Client: The target is pseudoazurin from Pseudomonadota.

Target sequence: MKKTLTALAASAALLMLANPAHAAEHVVKMLNNGKEGGMVFEPAYLKVDVGDTVIFEPTNSGHQVRSLAVPEGITPWKSELDKPFTLKVDKEGLYFYDCPPHLMMAMIGIIQAGKATNREAVEKAFKANRGRMMMNGKRADKLLEAIQ

Starting nanobody sequence: QVQLQESGGGLVQPGSSLRLSCAASGFTSDNSVDHWVRQAPGKGPEWVSIIFWKSGTKNYATSVKGRFSISRDNPSKTLYLQMNSLRPEDSAVYYCARFEEYPNGDGRSETSVYRGQGTQVTVSS

Computed backbone of the complex, before any changes:
Amino acid sequence: MKKTLTALAASAALLMLANPAHAAEHVVKMLNNGKEGGMVFEPAYLKVDVGDTVIFEPTNSGHQVRSLAVPEGITPWKSELDKPFTLKVDKEGLYFYDCPPHLMMAMIGIIQAGKATNREAVEKAFKANRGRMMMNGKRADKLLEAIQ
Amino acid sequence: QVQLQESGGGLVQPGSSLRLSCAASGFTSDNSVDHWVRQAPGKGPEWVSIIFWKSGTKNYATSVKGRFSISRDNPSKTLYLQMNSLRPEDSAVYYCARFEEYPNGDGRSETSVYRGQGTQVTVSS
């Protein structure tokens, strides 16, 4: 009697394809000087998956991070000056944030998890703060355009 | 409500020192943050220095670190920039700017940003 070993191999391959995704950890640096100029989050736009973690690192002194618009049901947050901050990305949508002492230099960023479900709220918050961005306004406008 | 006025600029030779002042009027909170920024003709604005009112923490752009010193007189609410060893590339209009943060009751905050009219610094041989 011949055994059908080919069925076992196909079943094993299917099981390997069903491996659960690992949540990723991302770092956003808070810099005095970065690739896009002075007073930046780097990267300024970050695409992640729901369930991922984002760590804001104050690589240089004088920085903090404050949410300006987040998905509905997420509590707004604000780090202490010069302290790292860990964001668990628990909901799909956009997380728009700034460094409050450097808002006038457009030190802002966006995390996107999945679809831009709260795009209107982010655009409203951006518009409300755009007049306070007295320097680097073109950089800020380009960041908003990165939203997928 | 907050008004900022810079003074102390002028025309000087390379290697000279200048002290800029920024007089503030209106209400000021203990958690305000003050900046010096500068803009040369035909260039974008450049951040120079920051001081946090509450902690006294200071920071400087790499181009001026070791030559410039930011300070503050708490009784007069006056901001200063001591500029030593001036170079031609320091020539610019210098602005003081103030960031004030106001909480709005649900863990969020509002930010007000003020800037003065500027004072000209020209370093030329």
């Amino acid at each position: 009697m011949k055994k059908t070993l080919t069925a076992l191999a196909a079943s094993a391959a299917l099981l390997m394809l069903a491996n659960p995704a690992h949540a990723a950890e991302h770092v956003v640096k808070m810099l005095n000087n970065g690739k896009e100029g002075g007073m930046v989050f780097e990267p300024a736009y970050l695409k992640v998956d729901v369930g991922d973690t984002v760590i804001f690192e104050p690589t240089n002194s004088g920085h903090q991070v404050r949410s300006l618009a987040v998905p509905e049901g997420i509590t707004p947050w604000k780090s202490e000056l010069d302290k790292p901050f860990t964001l668990k990305v628990d909901k799909e949508g956009l997380y728009f944030y700034d460094c409050p002492p450097h808002l006038m230099m457009a030190m802002i960023g966006i995390i996107q998890a999945g679809k831009a479900t709260n795009r209107e709220a982010v655009e409203k918050a951006f518009k409300a703060n755009r007049g306070r961005m007295m320097m680097n306004g073109k950089r800020a406008d380009k960041l908003l355009e990165a939203i997928q | 409500q907050v008004q900022l006025q810079e003074s102390g600029g002028g025309l000087v030779q390379p290697g000279s020192s200048l002290r800029l002042s920024c007089a503030a009027s209106g209400f000021t909170s203990d958690n305000s943050v003050d900046h010096w920024v500068r803009q040369a003709p035909g260039k974008g604005p450049e951040w120079v220095s920051i001081i946090f009112w509450k902690s006294g923490t200071k920071n400087y752009a790499t181009s001026v670190k070791g030559r410039f010193s930011i300070s503050r007189d708490n009784p007069s609410k006056t901001l200063y920039l001591q500029m030593n060893s001036l170079r031609p590339e320091d020539s610019a209009v210098y602005y003081c700017a103030r960031f004030e943060e106001y909480p709005n009751g649900d863990g969020r905050s509002e930010t007000s940003v003020y800037r003065g009219q500027g004072t000209q610094v020209t370093v030329s041989s």

Consultant: All structures and effects on binding here are computed predictions, not measurements.

Client: Numbering each chain sequentially, what does the binder substitution Thr57→Ile do?

Consultant: Thr57, in CDR2, has no consistent contact with the target. The substitution is predicted to be beneficial, and this mutant becomes the parent sequence. Ile57 brushes target Leu81 and Asp82. A little extra nonpolar surface beside the leucine may help, though the contact is light, and binder Thr111 loses its packing against target Leu103.

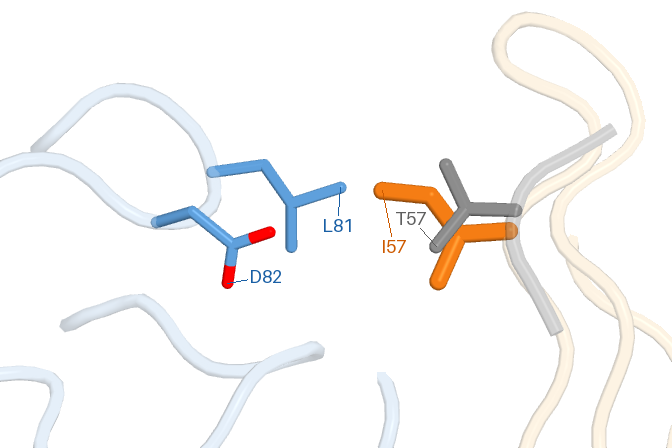
Thr57→Ile beside target Leu81 and Asp82, with the old side chain gray, the new one orange and target residues blue. Each close-up shows one of several predicted models, with close polar atoms joined by dashes; only those that persist from model to model count as bonds in the text.

Client: What about Ala97→Leu in CDR3?

Consultant: Ala97 just grazes target Met104. The change is predicted to be neutral, so the parent sequence stays. Leu97 rests against target Met134, while binder Arg115 loses its contact with that methionine, so the gain and loss may cancel.

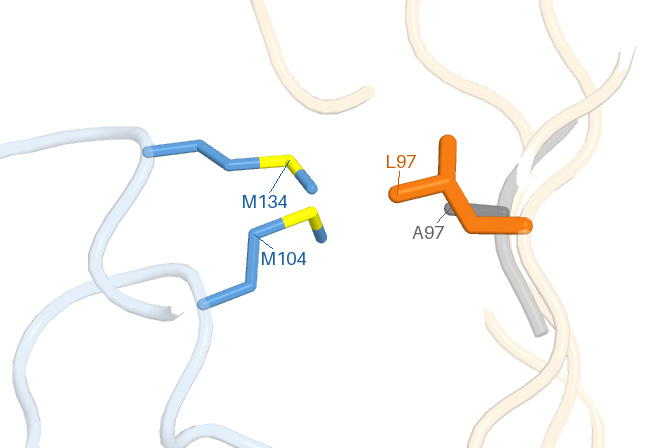
Ala97→Leu with target Met104 and Met134.

Client: How does Ser109→Gln fare?

Consultant: This CDR3 serine hydrogen-bonds to Arg66, on a target strand. The mutant is a poorer predicted binder and is set aside. Glutamine only skims Arg66, and binder Arg108 comes off target Pro76. The longer side chain probably cannot place its polar group where the short hydroxyl sits.

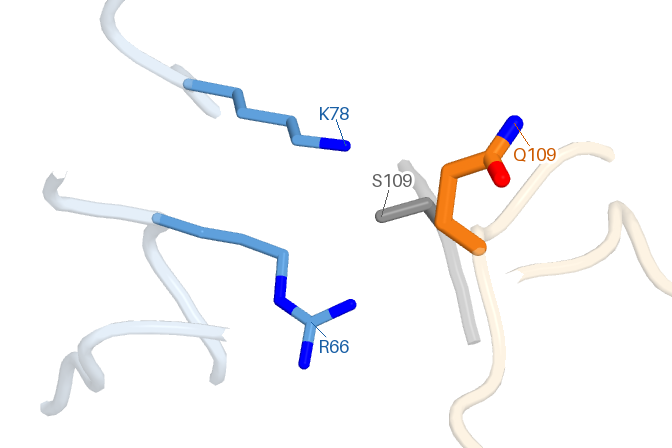
Ser109→Gln with target Arg66 and Lys78.

Client: And Phe99→Val, also in CDR3?

Consultant: Phe99 lies against Leu103 and Met104 in a target loop. This mutant is a far better predicted binder and becomes the parent sequence. Val99 keeps the Met104 contact, binder Ala97 and Val113 now pack there too, and binder Thr111 regains target Leu103. A smaller hydrophobic side chain seems to let its neighbours settle against the loop.

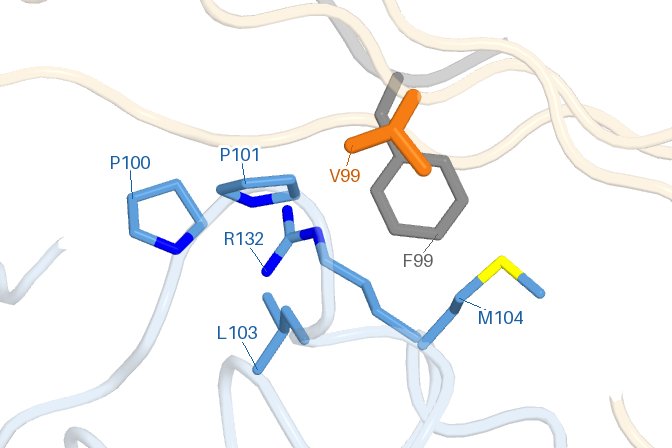
Phe99→Val with target Pro100, Pro101, Leu103, Met104 and Arg132.

Client: What happens with Arg108→Leu?

Consultant: Arg108, in CDR3, leans on target Pro76. The substitution is predicted to be neutral and is not kept. Leucine touches target Pro76 and Trp77, which suggests that this contact does not depend on a positive charge.

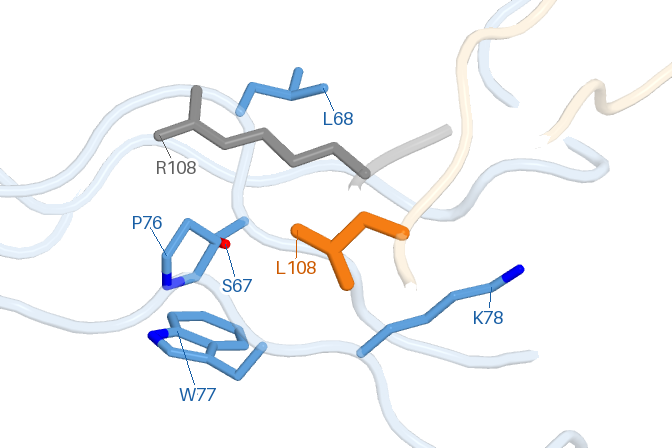
Arg108→Leu with target Leu68, Pro76, Trp77 and Lys78.

Client: What does Phe52→Lys do in CDR2?

Consultant: The ring sits against target Gly62, Leu81 and Pro101. Lysine is predicted to be strongly deleterious, so Phe52 stays. Lys52 still reaches Gly62 and Leu81, even hydrogen-bonding to the Gly62 backbone, but loses Pro101. That bond probably cannot repay the cost of removing a ring and putting a charge in a largely nonpolar patch.

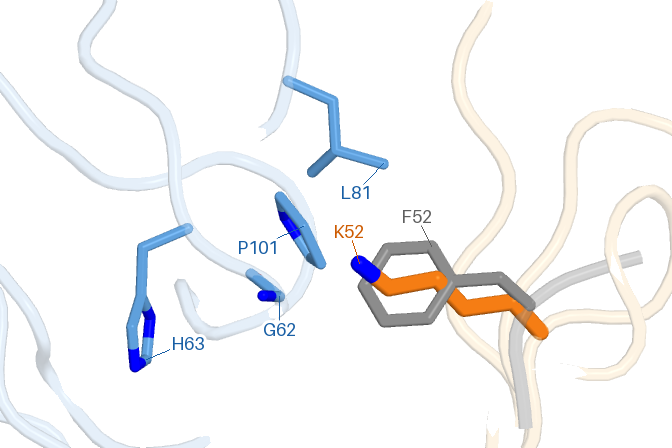
Phe52→Lys with target Gly62, His63, Leu81 and Pro101.

Client: How about Val33→Ala in CDR1?

Consultant: Val33 packs against target Pro101. Predicted binding is about the same, and the parent sequence keeps valine. Alanine hardly reaches the proline, but binder Val99 now contacts it, perhaps making up the difference.

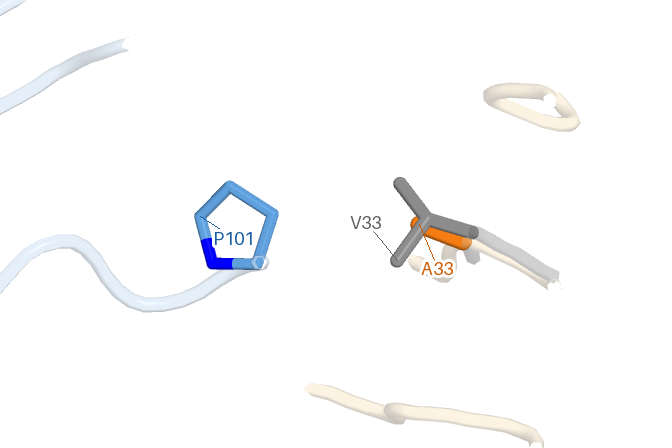
Val33→Ala with target Pro101.

Client: And Asn59→Asp?

Consultant: Asn59, in CDR2, hydrogen-bonds to the backbone of target Ser61. This substitution is predicted to be neutral and is not carried forward. Aspartate bonds to target Asn32 instead, apparently an even trade of polar partners.

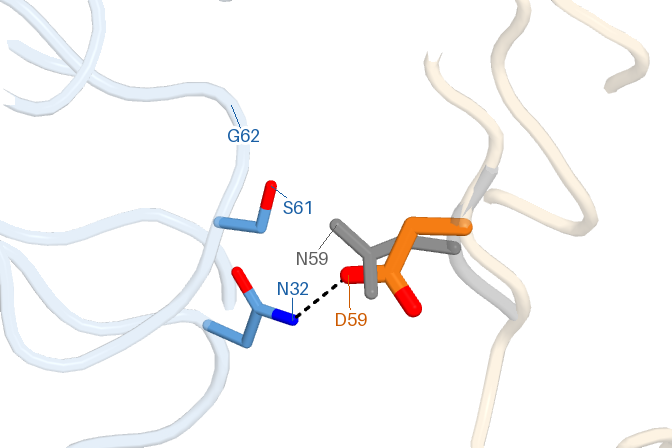
Asn59→Asp with target Asn32, Ser61 and Gly62.

Client: What comes of Ser32→Tyr in the binder's CDR1?

Consultant: Ser32 makes no lasting contact with the target. The mutant is a better predicted binder, so Tyr32 joins Ile57 and Val99 in the parent sequence. Tyrosine has no lasting contact either, leaving the gain unexplained by the interface. An effect on the shape of CDR1 is possible, but that is conjecture.

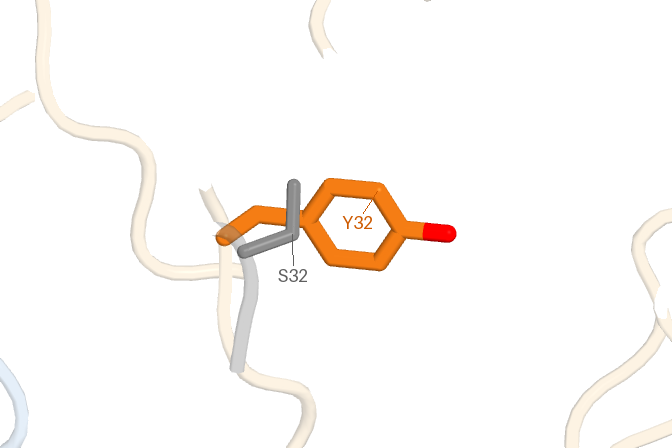
Ser32→Tyr, with no target residue near enough to be drawn.

Client: What about Val33→Phe?

Consultant: Val33 still rests on target Pro101. Phenylalanine is predicted to be deleterious and is dropped. It also packs against the proline, but binder Ile50 loses contact with target His102, so the ring may disturb the neighbouring fit.

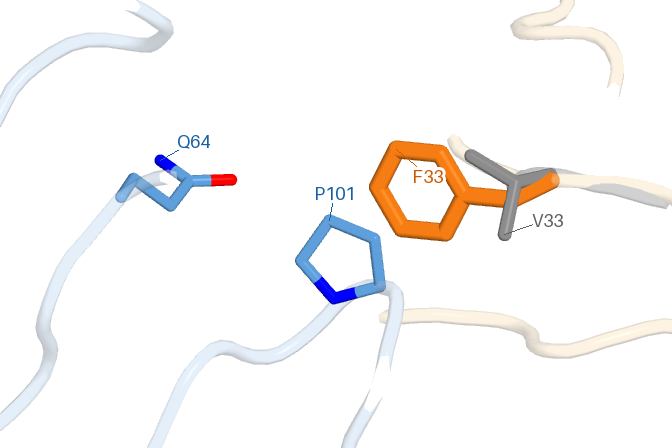
Val33→Phe with target Gln64 and Pro101.

Client: How does Val99→Asp compare with the parent sequence?

Consultant: Val99 sits against target Met104. The mutant is a far poorer predicted binder, and valine stays. Aspartate gives up Met104 and only grazes target Pro100 and Pro101, while binder Glu101 loses its packing against Pro100. A carboxylate here probably sheds water without finding a polar partner in return.

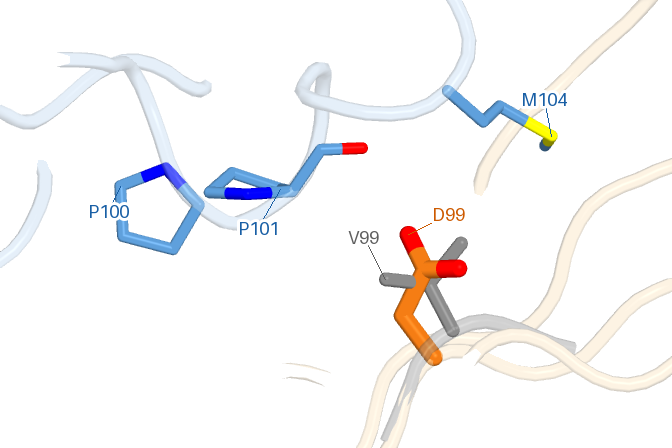
Val99→Asp with target Pro100, Pro101 and Met104.

Client: And Phe52→His?

Consultant: Phe52 covers target Gly62, Leu81 and Pro101. The substitution is predicted to be neutral, leaving the parent sequence as it is. Histidine keeps the same contacts. Set beside the lysine mutant, this suggests that the patch suits a flat ring and tolerates some polarity within it.

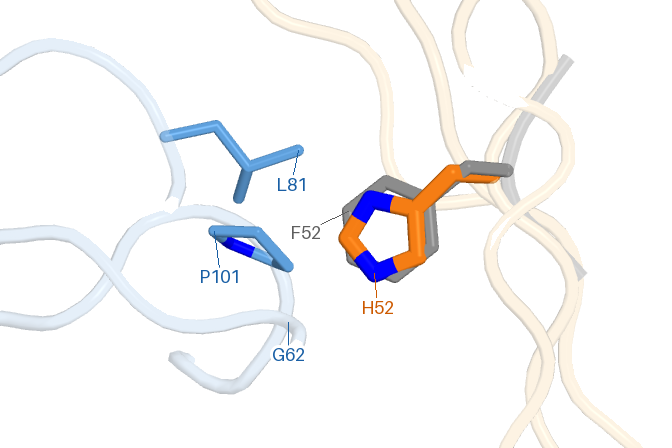
Phe52→His with target Gly62, Leu81 and Pro101.

Client: What does Arg108→Tyr do?

Consultant: Arg108's partner is target Pro76. The mutant is neither a better nor a poorer predicted binder, so arginine remains. Tyrosine spreads over target Thr75, Pro76 and Trp77 and hydrogen-bonds to the Pro76 backbone. As with leucine, extra contact in this area seems to add little.

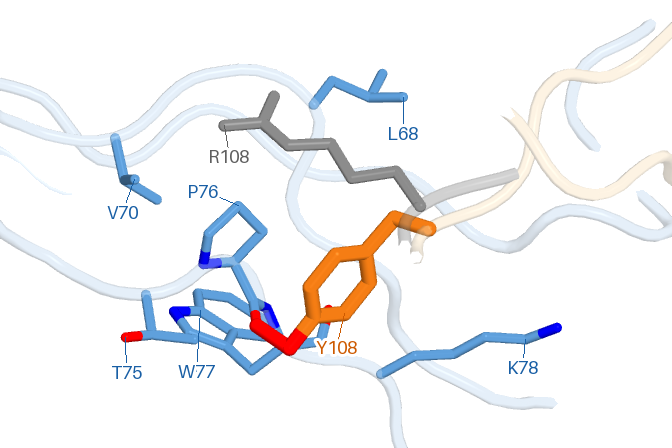
Arg108→Tyr with target Thr75, Pro76, Trp77 and nearby residues.

Client: What about Ser112→Glu in CDR3?

Consultant: Ser112 lightly touches Arg132, on a target helix. The change is predicted to be neutral and is not adopted. Glutamate does form a salt bridge with Arg132, but the cost of taking both charges out of water and fixing flexible side chains may offset the attraction.

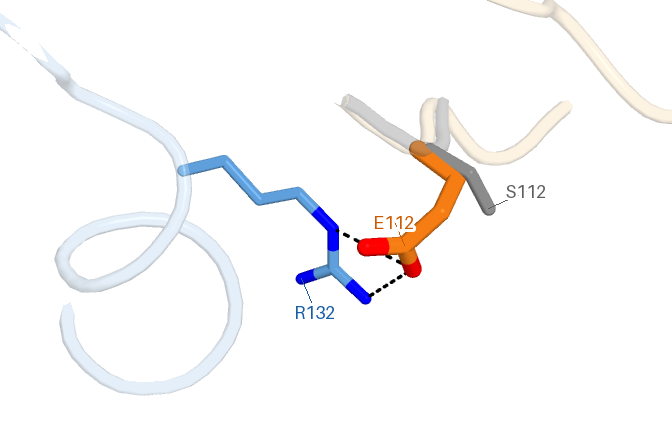
Ser112→Glu with target Arg132.

Client: How does His35→Phe fare?

Consultant: His35, in CDR1, hydrogen-bonds to the backbone of target Pro101 and lies against target Met104. The substitution is predicted to be deleterious, so histidine stays. Phenylalanine packs against target His102 and Met104, and binder Val99 gains Pro101, but the new ring cannot make the hydrogen bond. Binder Ile50 also loses His102, and binder Asn59 its bond to target Ser61. The histidine's bond may help hold this region in register.

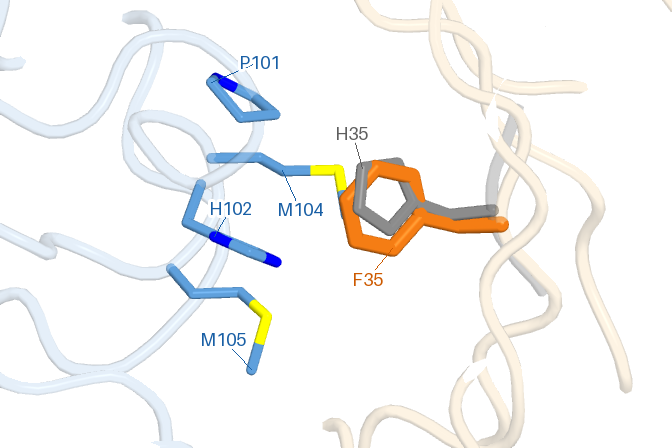
His35→Phe with target Pro101, His102, Met104 and Met105.

Client: And Val33→Trp?

Consultant: Val33 contacts target Pro101. Tryptophan is predicted to be neutral and is not kept. It spans target Pro100 and Pro101, while binder Glu101 loses Pro100, possibly an even exchange. Since this larger ring is tolerated, bulk alone cannot explain the phenylalanine result at this position.

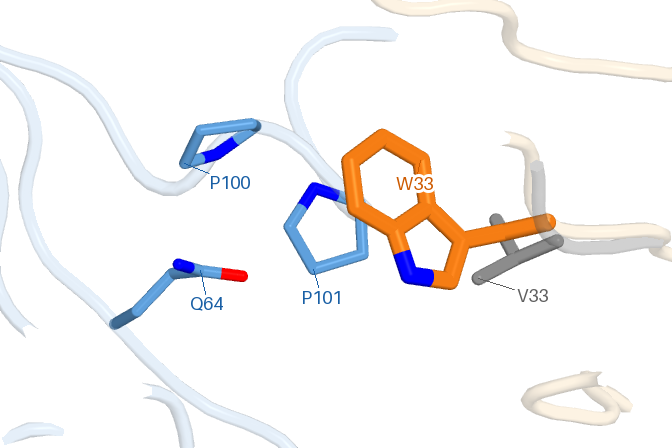
Val33→Trp with target Gln64, Pro100 and Pro101.

Client: What does Ala97→Leu do now that the parent sequence has Val99 and Tyr32?

Consultant: Here Ala97 packs against target Met104. The substitution is again predicted to be neutral, and alanine stays. Leucine contacts target Met134 instead, and binder Val99 loses Met104, so the packing appears to be redistributed with no net gain.

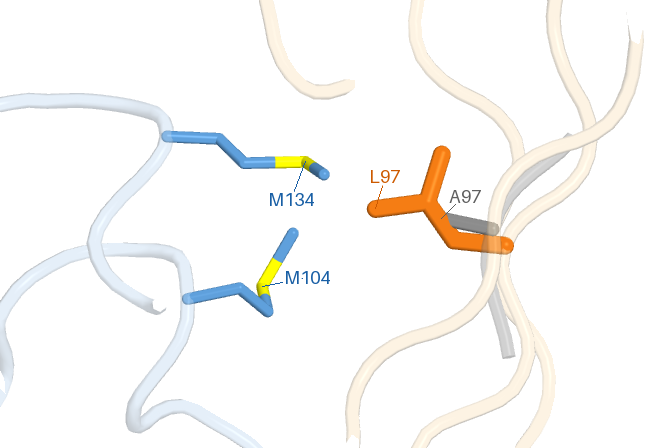
Ala97→Leu with target Met104 and Met134.

Client: What about Ser112→Asn?

Consultant: Ser112 has only a glancing contact with target Arg132. Predicted binding is essentially unchanged, and serine is retained. Asparagine touches the arginine just as lightly. Together with the glutamate mutant, this suggests that the position contributes little.

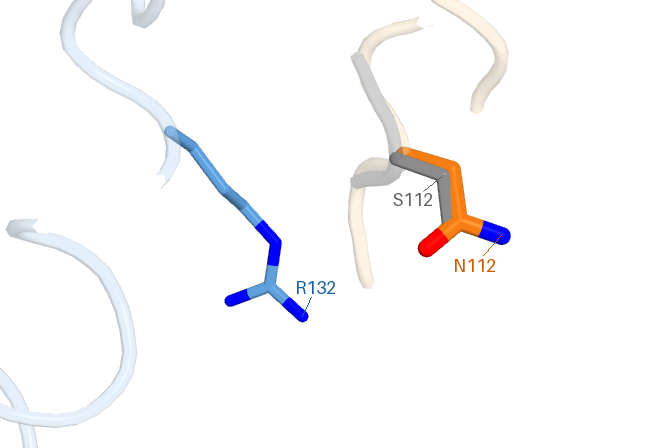
Ser112→Asn with target Arg132.

Client: Which design ranks best overall?

Consultant: The mutant with Ser32→Tyr/Thr57→Ile/Phe99→Val. It is a far better predicted binder than the starting nanobody, and its interface is modelled with confidence.

Final sequence: QVQLQESGGGLVQPGSSLRLSCAASGFTSDNYVDHWVRQAPGKGPEWVSIIFWKSGIKNYATSVKGRFSISRDNPSKTLYLQMNSLRPEDSAVYYCARVEEYPNGDGRSETSVYRGQGTQVTVSS

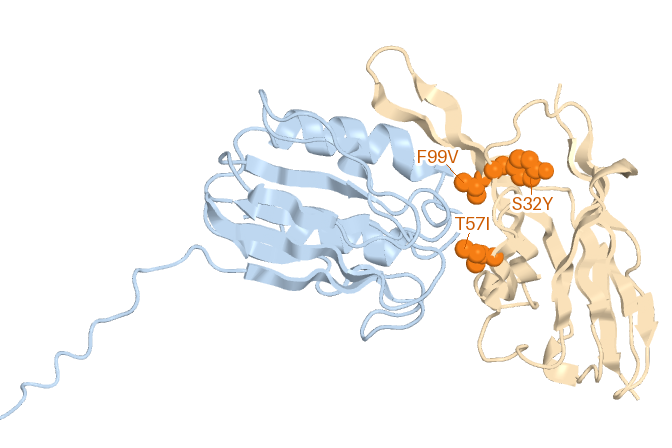
The whole final complex, with the target pale blue, the binder pale orange and the side chains that differ from the start as orange spheres.

Client: So what does this target want from a binder?

Consultant: The predictions favor a close, mostly nonpolar fit around the target loop from Pro100 to Met105. At binder position 99, compact, hydrophobic valine does much better than phenylalanine or aspartate. They also favor a ring at binder position 52 against target Gly62, Leu81 and Pro101, and hydrogen bonds from binder His35 to the Pro101 backbone and from binder Ser109 to target Arg66. Binder Ile57 and Tyr32 are preferred too, despite little or no direct contact.

In the model, binder framework residues Val37, Pro45, Trp47 and Arg115 cover target methionines. Binder Glu101 forms salt bridges with target Arg66 and Lys78, binder Thr111 hydrogen-bonds to target Arg66 and Arg132, and binder Val113 lies against target Met104, Arg132 and Met134. No mutant tests these binder positions, so their importance is inferred from the structure alone.

Binder positions 59, 97, 108 and 112 tolerate the substitutions tried but gain nothing, even from a new salt bridge or wider packing. The predictions argue against phenylalanine at binder position 33 or 35 and glutamine at 109, and most strongly against lysine at 52 or aspartate at 99, where a charge meets the target's nonpolar surface.